Biochemist: The target is a DUF4375 domain-containing protein from a Chloroflexota bacterium: MSEQPNQDRVAALLKDALDGDLAHIDELRRASQEQLHLAGQALGGELTFGRMTVLRVLRDWRDGKLTNEQVHWWALLMFVGAFPEEWTPYGWRSHFSSQSIQVDYSDDEDVNDIVFELKDLGDFDDEGRIAAEVDNMIRQLSDS

The starting minibinder is: MRLYESREEYLERVEKKLKRYAKDFPKLSDEDAYYLSLLTEAIRSADDIETIKDLFKIQFKAFVEALRR

Predicted complex (target, then binder):
Amino acid sequence: MSEQPNQDRVAALLKDALDGDLAHIDELRRASQEQLHLAGQALGGELTFGRMTVLRVLRDWRDGKLTNEQVHWWALLMFVGAFPEEWTPYGWRSHFSSQSIQVDYSDDEDVNDIVFELKDLGDFDDEGRIAAEVDNMIRQLSDS
Amino acid sequence: MRLYESREEYLERVEKKLKRYAKDFPKLSDEDAYYLSLLTEAIRSADDIETIKDLFKIQFKAFVEALRR
């Protein structure tokens, strides 16, 4: 039986995701939306990440440490504050809790655009295009 | 990204996604479906790629929230 993480664990895993450390993203994905909401509150409610977070994810993904699916779920969590499984190519699950966490990616439009693209990994029409862009995305975020 | 994609090329990709999302509009409240339809029309009417990007991000967030209600 896959173990849902306890509440203190969820807060730690959410902090890791905000830092771009996705080693345990699959465990975090098993948290309920209510646990994510409470974890966000426990972290002080000011959930932010920037280009160094995204660079870490992109480099780990390029290096084969992360799957397309793991990056997809991370990008959705960052962009909409939830793991909506039942709609996406990997699934989308609509749950009773409506409280997405609020994550702020600063005013960096390149970060914003890249995360919004990464959420489409798994989509037949987009996955190859997005994967072909990884080196350009890293360069774009590194050159500012 | 800021590569060579024109407004028209980007809008073409966005249109495919908007059509997929619209298949779920019957699951939504009338108010949510109407709002999302207005955003869809705004995206189609936008003059430049950056406006399309901004509106589509808003549309996607609104769509996710509407499905969760």

Structural biologist: Every structure, gain, loss and unchanged outcome here is a computational estimate, not a measurement.

Biochemist: Should the binder mutations K53→M + F60→Q be avoided?

Structural biologist: Yes, predicted binding drops sharply. In binder helix 3, K53 forms a salt bridge with target D113, while F60 nestles among target L76, F79, V80, W87, F116 and K119. The candidate has no reliable placement, plausibly because it gives up both a charge pair and a hydrophobic anchor.

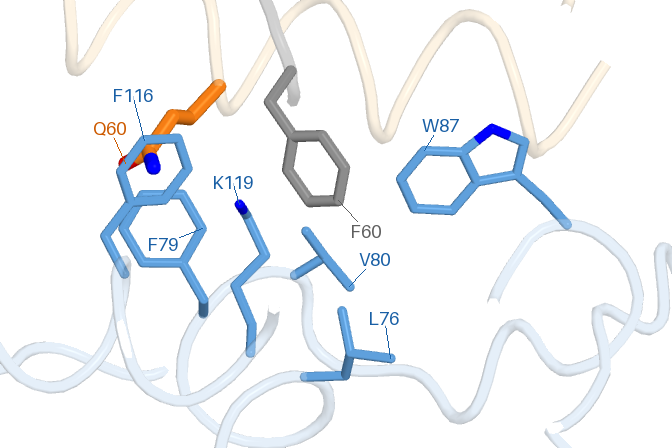
Binder F60→Q overlaid on the earlier pose, with the old side chain gray, the new one orange, and target residues including F79 and F116 blue. Dashes in these pictures mark polar contacts in a single prediction; only those that persist from model to model count as bonds in the text.

Biochemist: Would R2→L + F56→Y tighten or loosen the grip on the target?

Structural biologist: Loosen it, in the model. Position 2, in the binder's opening loop, trades a salt bridge with target D110 for packing against E133 and M137. Position 56 in helix 3 still meets target F116, but the binder shifts, and its M1 loses those same E133 and M137 contacts.

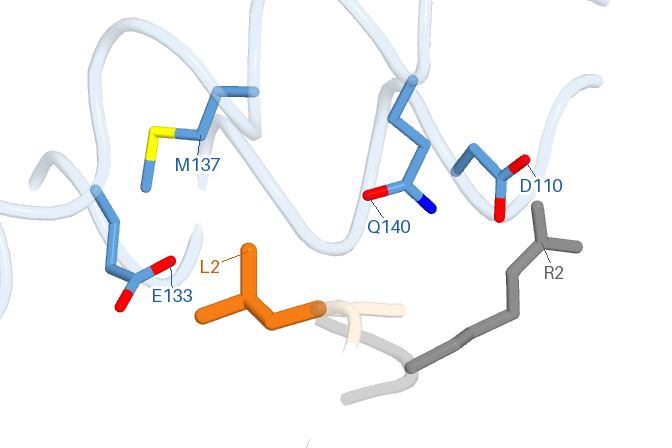
Binder R2→L with target D110, E133, M137 and Q140.

Biochemist: Is R2→H + R13→H likely to harm binding?

Structural biologist: Yes, the predicted harm is large. R13, in binder helix 1, pairs with target E117 and D126, whereas histidine only hydrogen-bonds to D126. Binder H2 finds no lasting partner. Mostly uncharged, histidine probably suits this acidic surface less well.

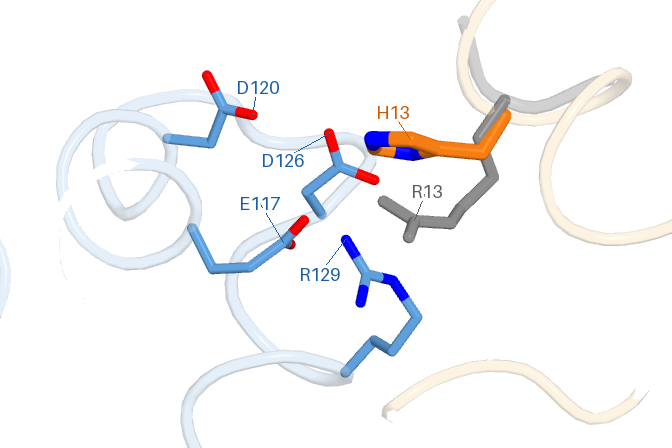
Binder R13→H with target E117, D126 and R129.

Biochemist: Does R13→K + R68→Q weaken or strengthen the association?

Structural biologist: It is predicted to weaken it. Binder K13 still forms salt bridges, now with target E117 and D120. At the end of helix 3, Q68 keeps a hydrogen bond to target S100 and meets F96, but lacks arginine's bonds to the S97 and S98 backbone. Binder R2 also loses its salt bridge.

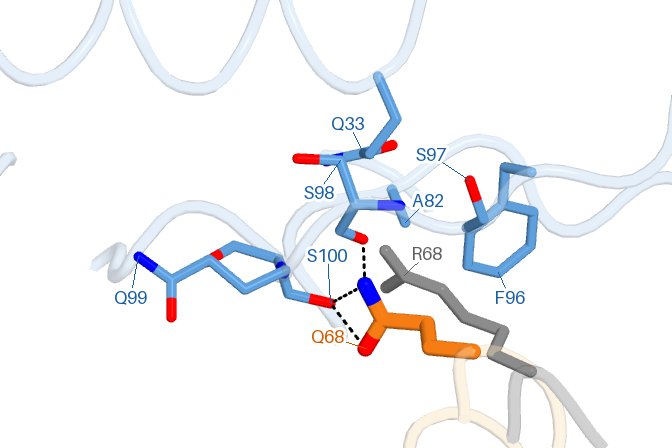
Binder R68→Q with target F96, S97, S98 and S100.

Biochemist: Can R2→K + R13→Q be regarded as beneficial?

Structural biologist: No, the computed effect is negligible, so the starting design stays. Binder K2 only grazes target E133, and Q13 hydrogen-bonds to target D125. The binder shifts and loses salt bridges, perhaps offset by its M1 reaching target I114 and its L3 reaching target E117 and R129.

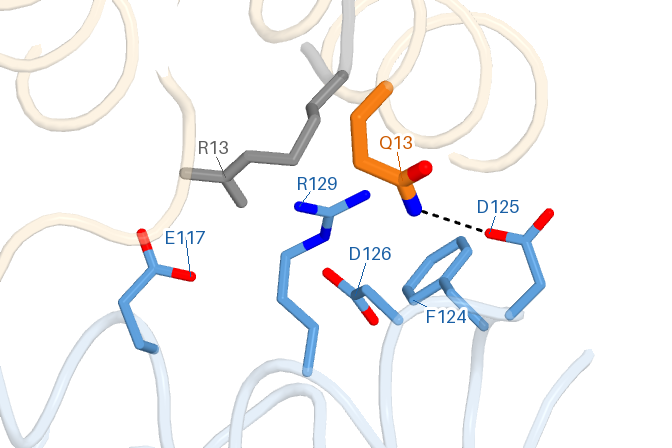
Binder R13→Q with target E117, D125 and D126.

Biochemist: Does F60→H + F63→Y bind less or more avidly than the best design so far?

Structural biologist: Far less avidly, by prediction. The binder sits differently, with H60 against target F79 and Y105, and position 63 moving from target W87 to F79. A smaller, more polar ring at 60 may be unable to hold the original hydrophobic site.

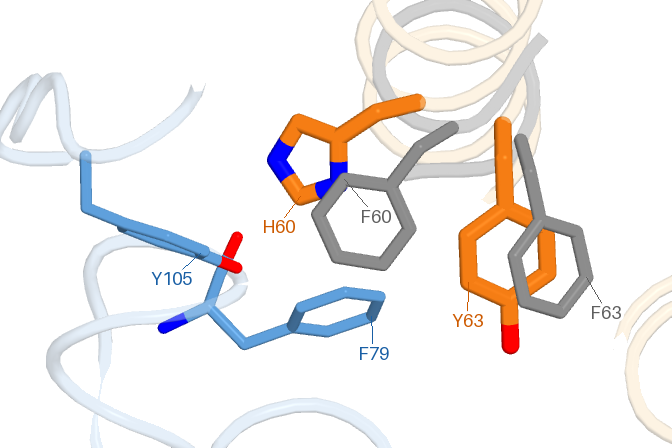
Binder F60→H + F63→Y with target F79 and Y105, the old binder overlaid on the new pose.

Biochemist: Should K17→Y + R68→S be avoided?

Structural biologist: Yes, modelled binding falls steeply. K17 in binder helix 1 forms salt bridges with target D120, D123 and D126. Tyrosine offers hydrogen bonds and packs against target W87 and F124, but cannot balance that cluster's charge. Binder S68 lies against target F96 and S97 in a shifted pose.

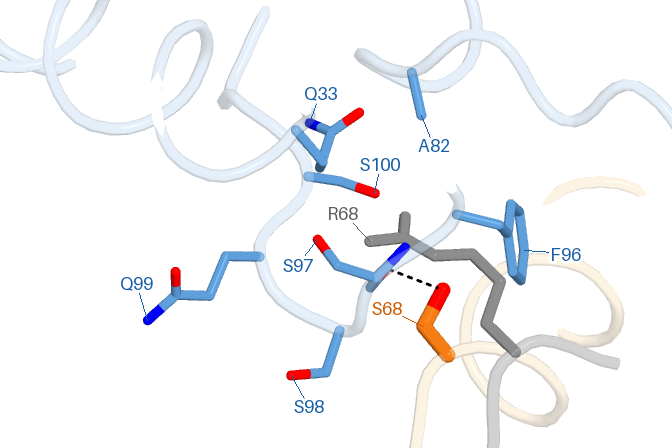
Binder R68→S with target Q33, F96, S97 and S100.

Biochemist: Would F60→L + V64→W tighten or loosen the grip?

Structural biologist: Loosen it greatly, with no dependable arrangement predicted. Leucine is hydrophobic but lacks phenylalanine's broad ring, while tryptophan may be too bulky where binder V64 meets target V80. Either could be responsible.

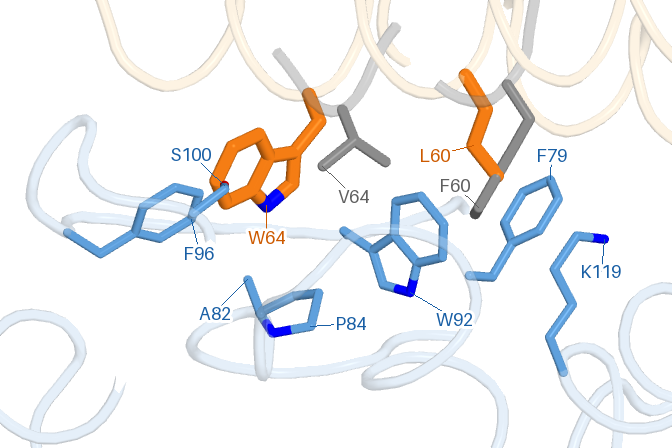
Binder F60→L + V64→W with target F79, P84, W92 and F96.

Biochemist: Is R2→Q + F60→W likely to be harmful?

Structural biologist: Yes, a large loss is expected. Binder W60 keeps most of phenylalanine's partners, though not target W87, and Q2 has no stable contact. Binder V64 also leaves target V80, suggesting that the larger ring disturbs the seating of helix 3.

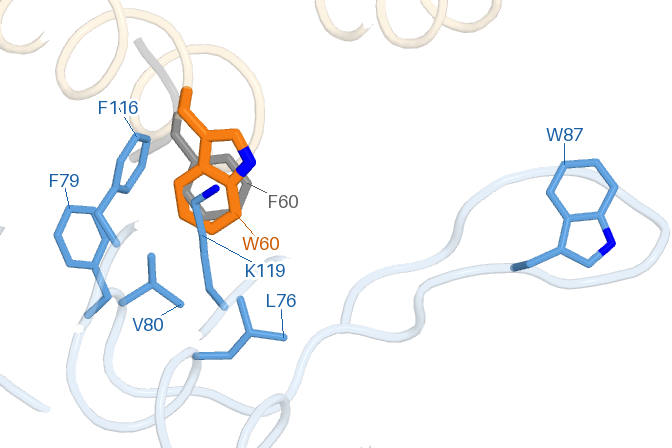
Binder F60→W with target L76, F79, V80, W87 and F116.

Biochemist: Does R20→K + R68→S weaken or strengthen the association?

Structural biologist: It strengthens the predicted association, making this the best design so far. K20 in binder helix 1 retains the salt bridges to target D123 and D125. Binder S68 gives up arginine's hydrogen bonds and rests on target F96, while binder L67 gains target W87. These contacts don't clearly explain the gain, but serine's presence here suggests that K17→Y drove the earlier loss.

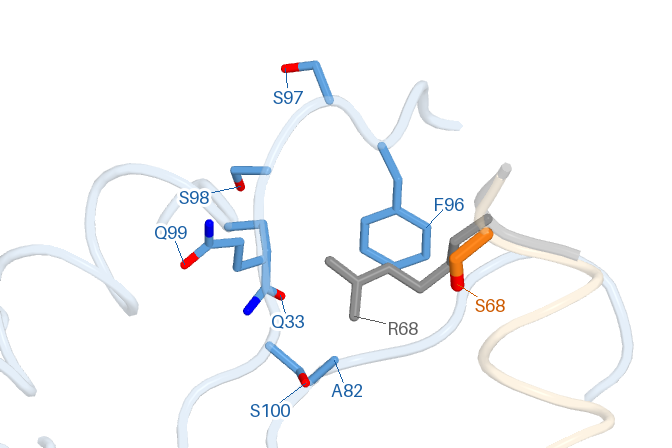
Binder R68→S with target Q33, F96, S98 and S100.

Biochemist: On that new design, can K61→Y + L67→F be regarded as beneficial?

Structural biologist: No, it is predicted to be very detrimental. In helix 3, K61 lies against target F79 and L67 against target W87. Aromatic rings might crowd these sites, but the candidate's placement is too uncertain to tell.

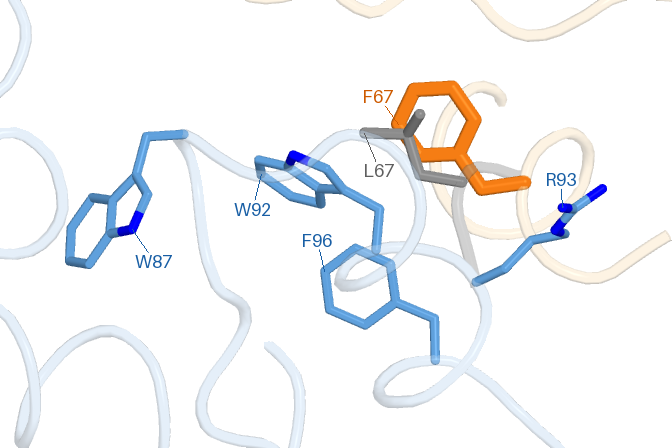
Binder L67→F with target W87, W92, R93 and F96.

Biochemist: Does K53→R + S68→Y bind less or more avidly than the best design so far?

Structural biologist: More avidly in the model, so both mutations carry forward. Binder R53 keeps the salt bridge to target D113 and adds packing against it. Binder Y68 spreads over target A82, P84 and F96 and hydrogen-bonds to the F83 backbone. A ring with a polar tip seems well suited there, though either mutation could supply the gain.

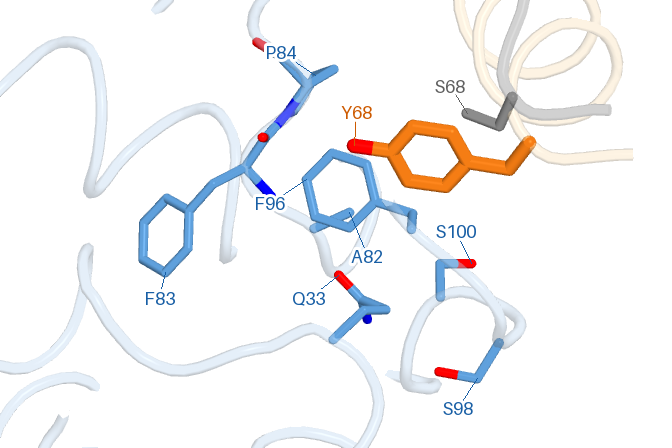
Binder S68→Y with target A82, F83, P84 and F96.

Biochemist: Should F60→D + K61→A be avoided?

Structural biologist: Yes, predicted binding plunges, and no convincing complex emerges. Aspartate would bring a charge into the hydrophobic patch around target L76, V80 and F116, where shedding water is probably costly. Alanine also removes the long side chain that reaches target F79.

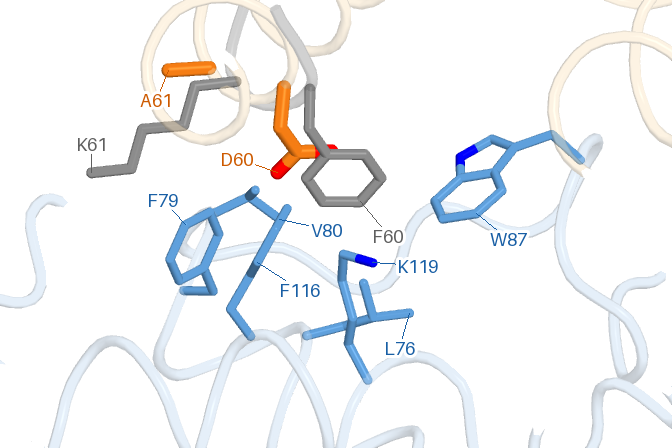
Binder F60→D + K61→A overlaid on the earlier pose, with target L76, F79, V80 and F116.

Biochemist: Would K27→A + K57→H tighten or loosen the grip?

Structural biologist: Loosen it considerably, the prediction says. Position 27 in helix 1 has no persistent target partner either way. In helix 3, H57 still packs against target F79 and F116 but loses lysine's salt bridges to E109 and D113. That is the likelier cause, since lysine supplies both a hydrocarbon stem and a charged tip.

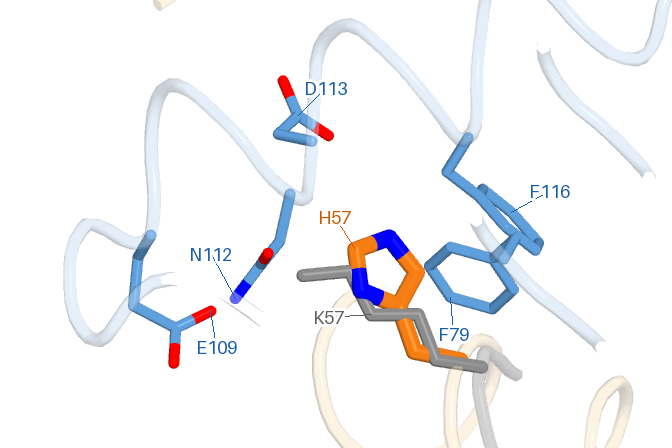
Binder K57→H with target F79, E109, D113 and F116.

Biochemist: Is R53→K + F63→Y likely to be harmful?

Structural biologist: Yes, computed binding declines. Binder K53 keeps the salt bridge with target D113 but not the packing, and binder M1 loses its hold on target D110 and D113. The new contact between binder Y63 and target W87 apparently doesn't compensate.

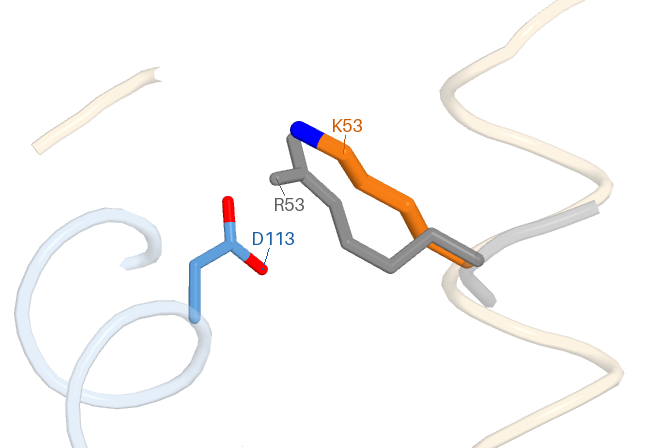
Binder R53→K with target D113.

Biochemist: Does R2→Y + R13→N weaken or strengthen the association?

Structural biologist: It is expected to weaken it. Position 2 swaps a backbone hydrogen bond to target Q140 for packing against E133 and N136. Binder N13 hydrogen-bonds to target D126, but the salt bridge to E117 goes, as does binder K17's to target D123. The lost charge pairing may outweigh the added packing.

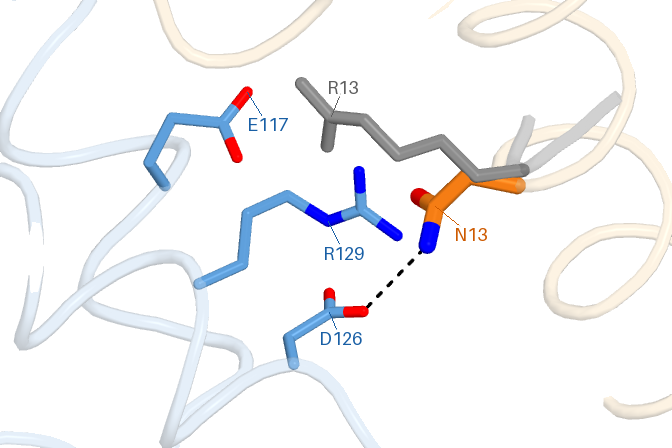
Binder R13→N with target E117, D126 and R129.

Biochemist: Can K17→T + K20→W be regarded as beneficial?

Structural biologist: No, it is strongly detrimental in the model. The lysines' salt bridges to target D120, D123, D125 and D126 disappear, and the binder shifts. Its T17 just brushes target F124, while W20 leans on target D123 and F124. Packing seems a poor substitute for charge along this acidic stretch.

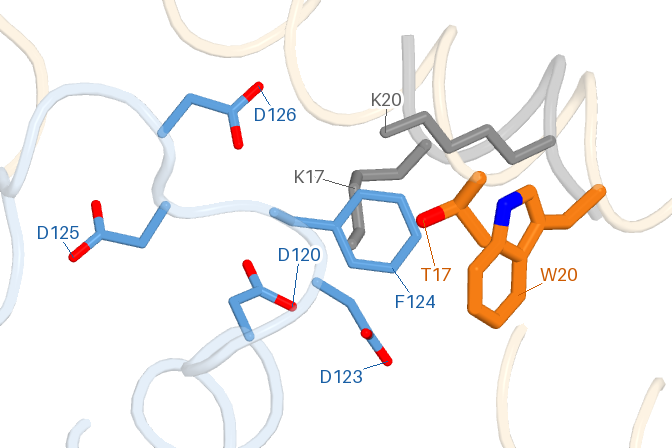
Binder K17→T + K20→W with target D120, D123, F124, D125 and D126.

Biochemist: Does R13→E + D24→F bind less or more avidly than the best design so far?

Structural biologist: Less avidly, by prediction. F24 in helix 1 reaches target E86 and W87, where aspartate has no regular partner. However, binder E13 puts a negative charge near target D126, probably causing repulsion, and binder K17 loses its bridge to target D123.

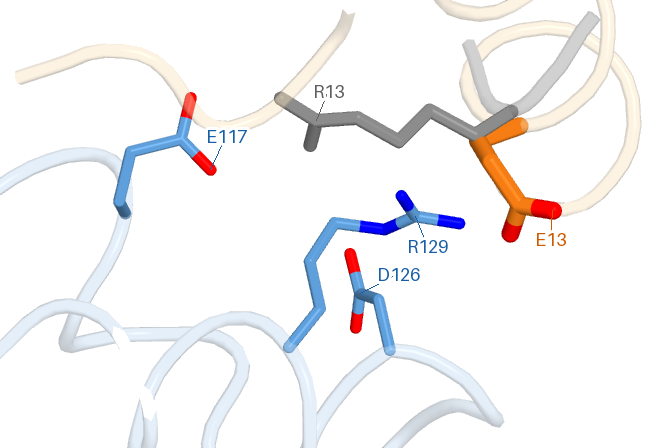
Binder R13→E with target E117, D126 and R129.

Biochemist: Which design is best overall?

Structural biologist: The one carrying R20→K + K53→R + R68→Y. It is predicted to bind far better than the start, with a confidently modelled interface: MRLYESREEYLERVEKKLKKYAKDFPKLSDEDAYYLSLLTEAIRSADDIETIRDLFKIQFKAFVEALYR

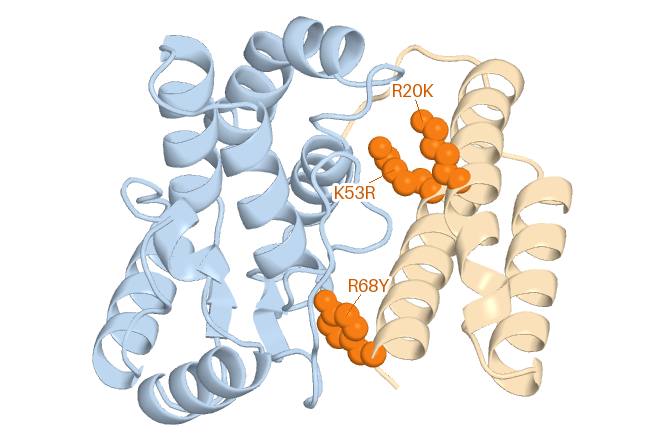
The final complex, with the target pale blue, the binder pale orange and side chains that differ from the start as orange spheres.

Biochemist: What does this target want from a binder?

Structural biologist: The predictions favor a hydrophobic center flanked by positive charge, although paired mutations leave individual contributions uncertain. In binder helix 3, they favor phenylalanine at 60 against target L76, F79, V80 and F116, supported by binder F56, K61 and a compact V64. Binder R53 and K57 complement target D113, and tyrosine at 68 covers the target loop around P84. In helix 1, lysines at 17 and 20 match the target's aspartates from D120 to D126. Arginine suits 13, though glutamine is tolerated alongside R2→K.

They disfavor replacing binder F60, adding bulky rings at 61, 64 or 67, placing an acid at 13, and removing positive charge at 17, 20 or 57.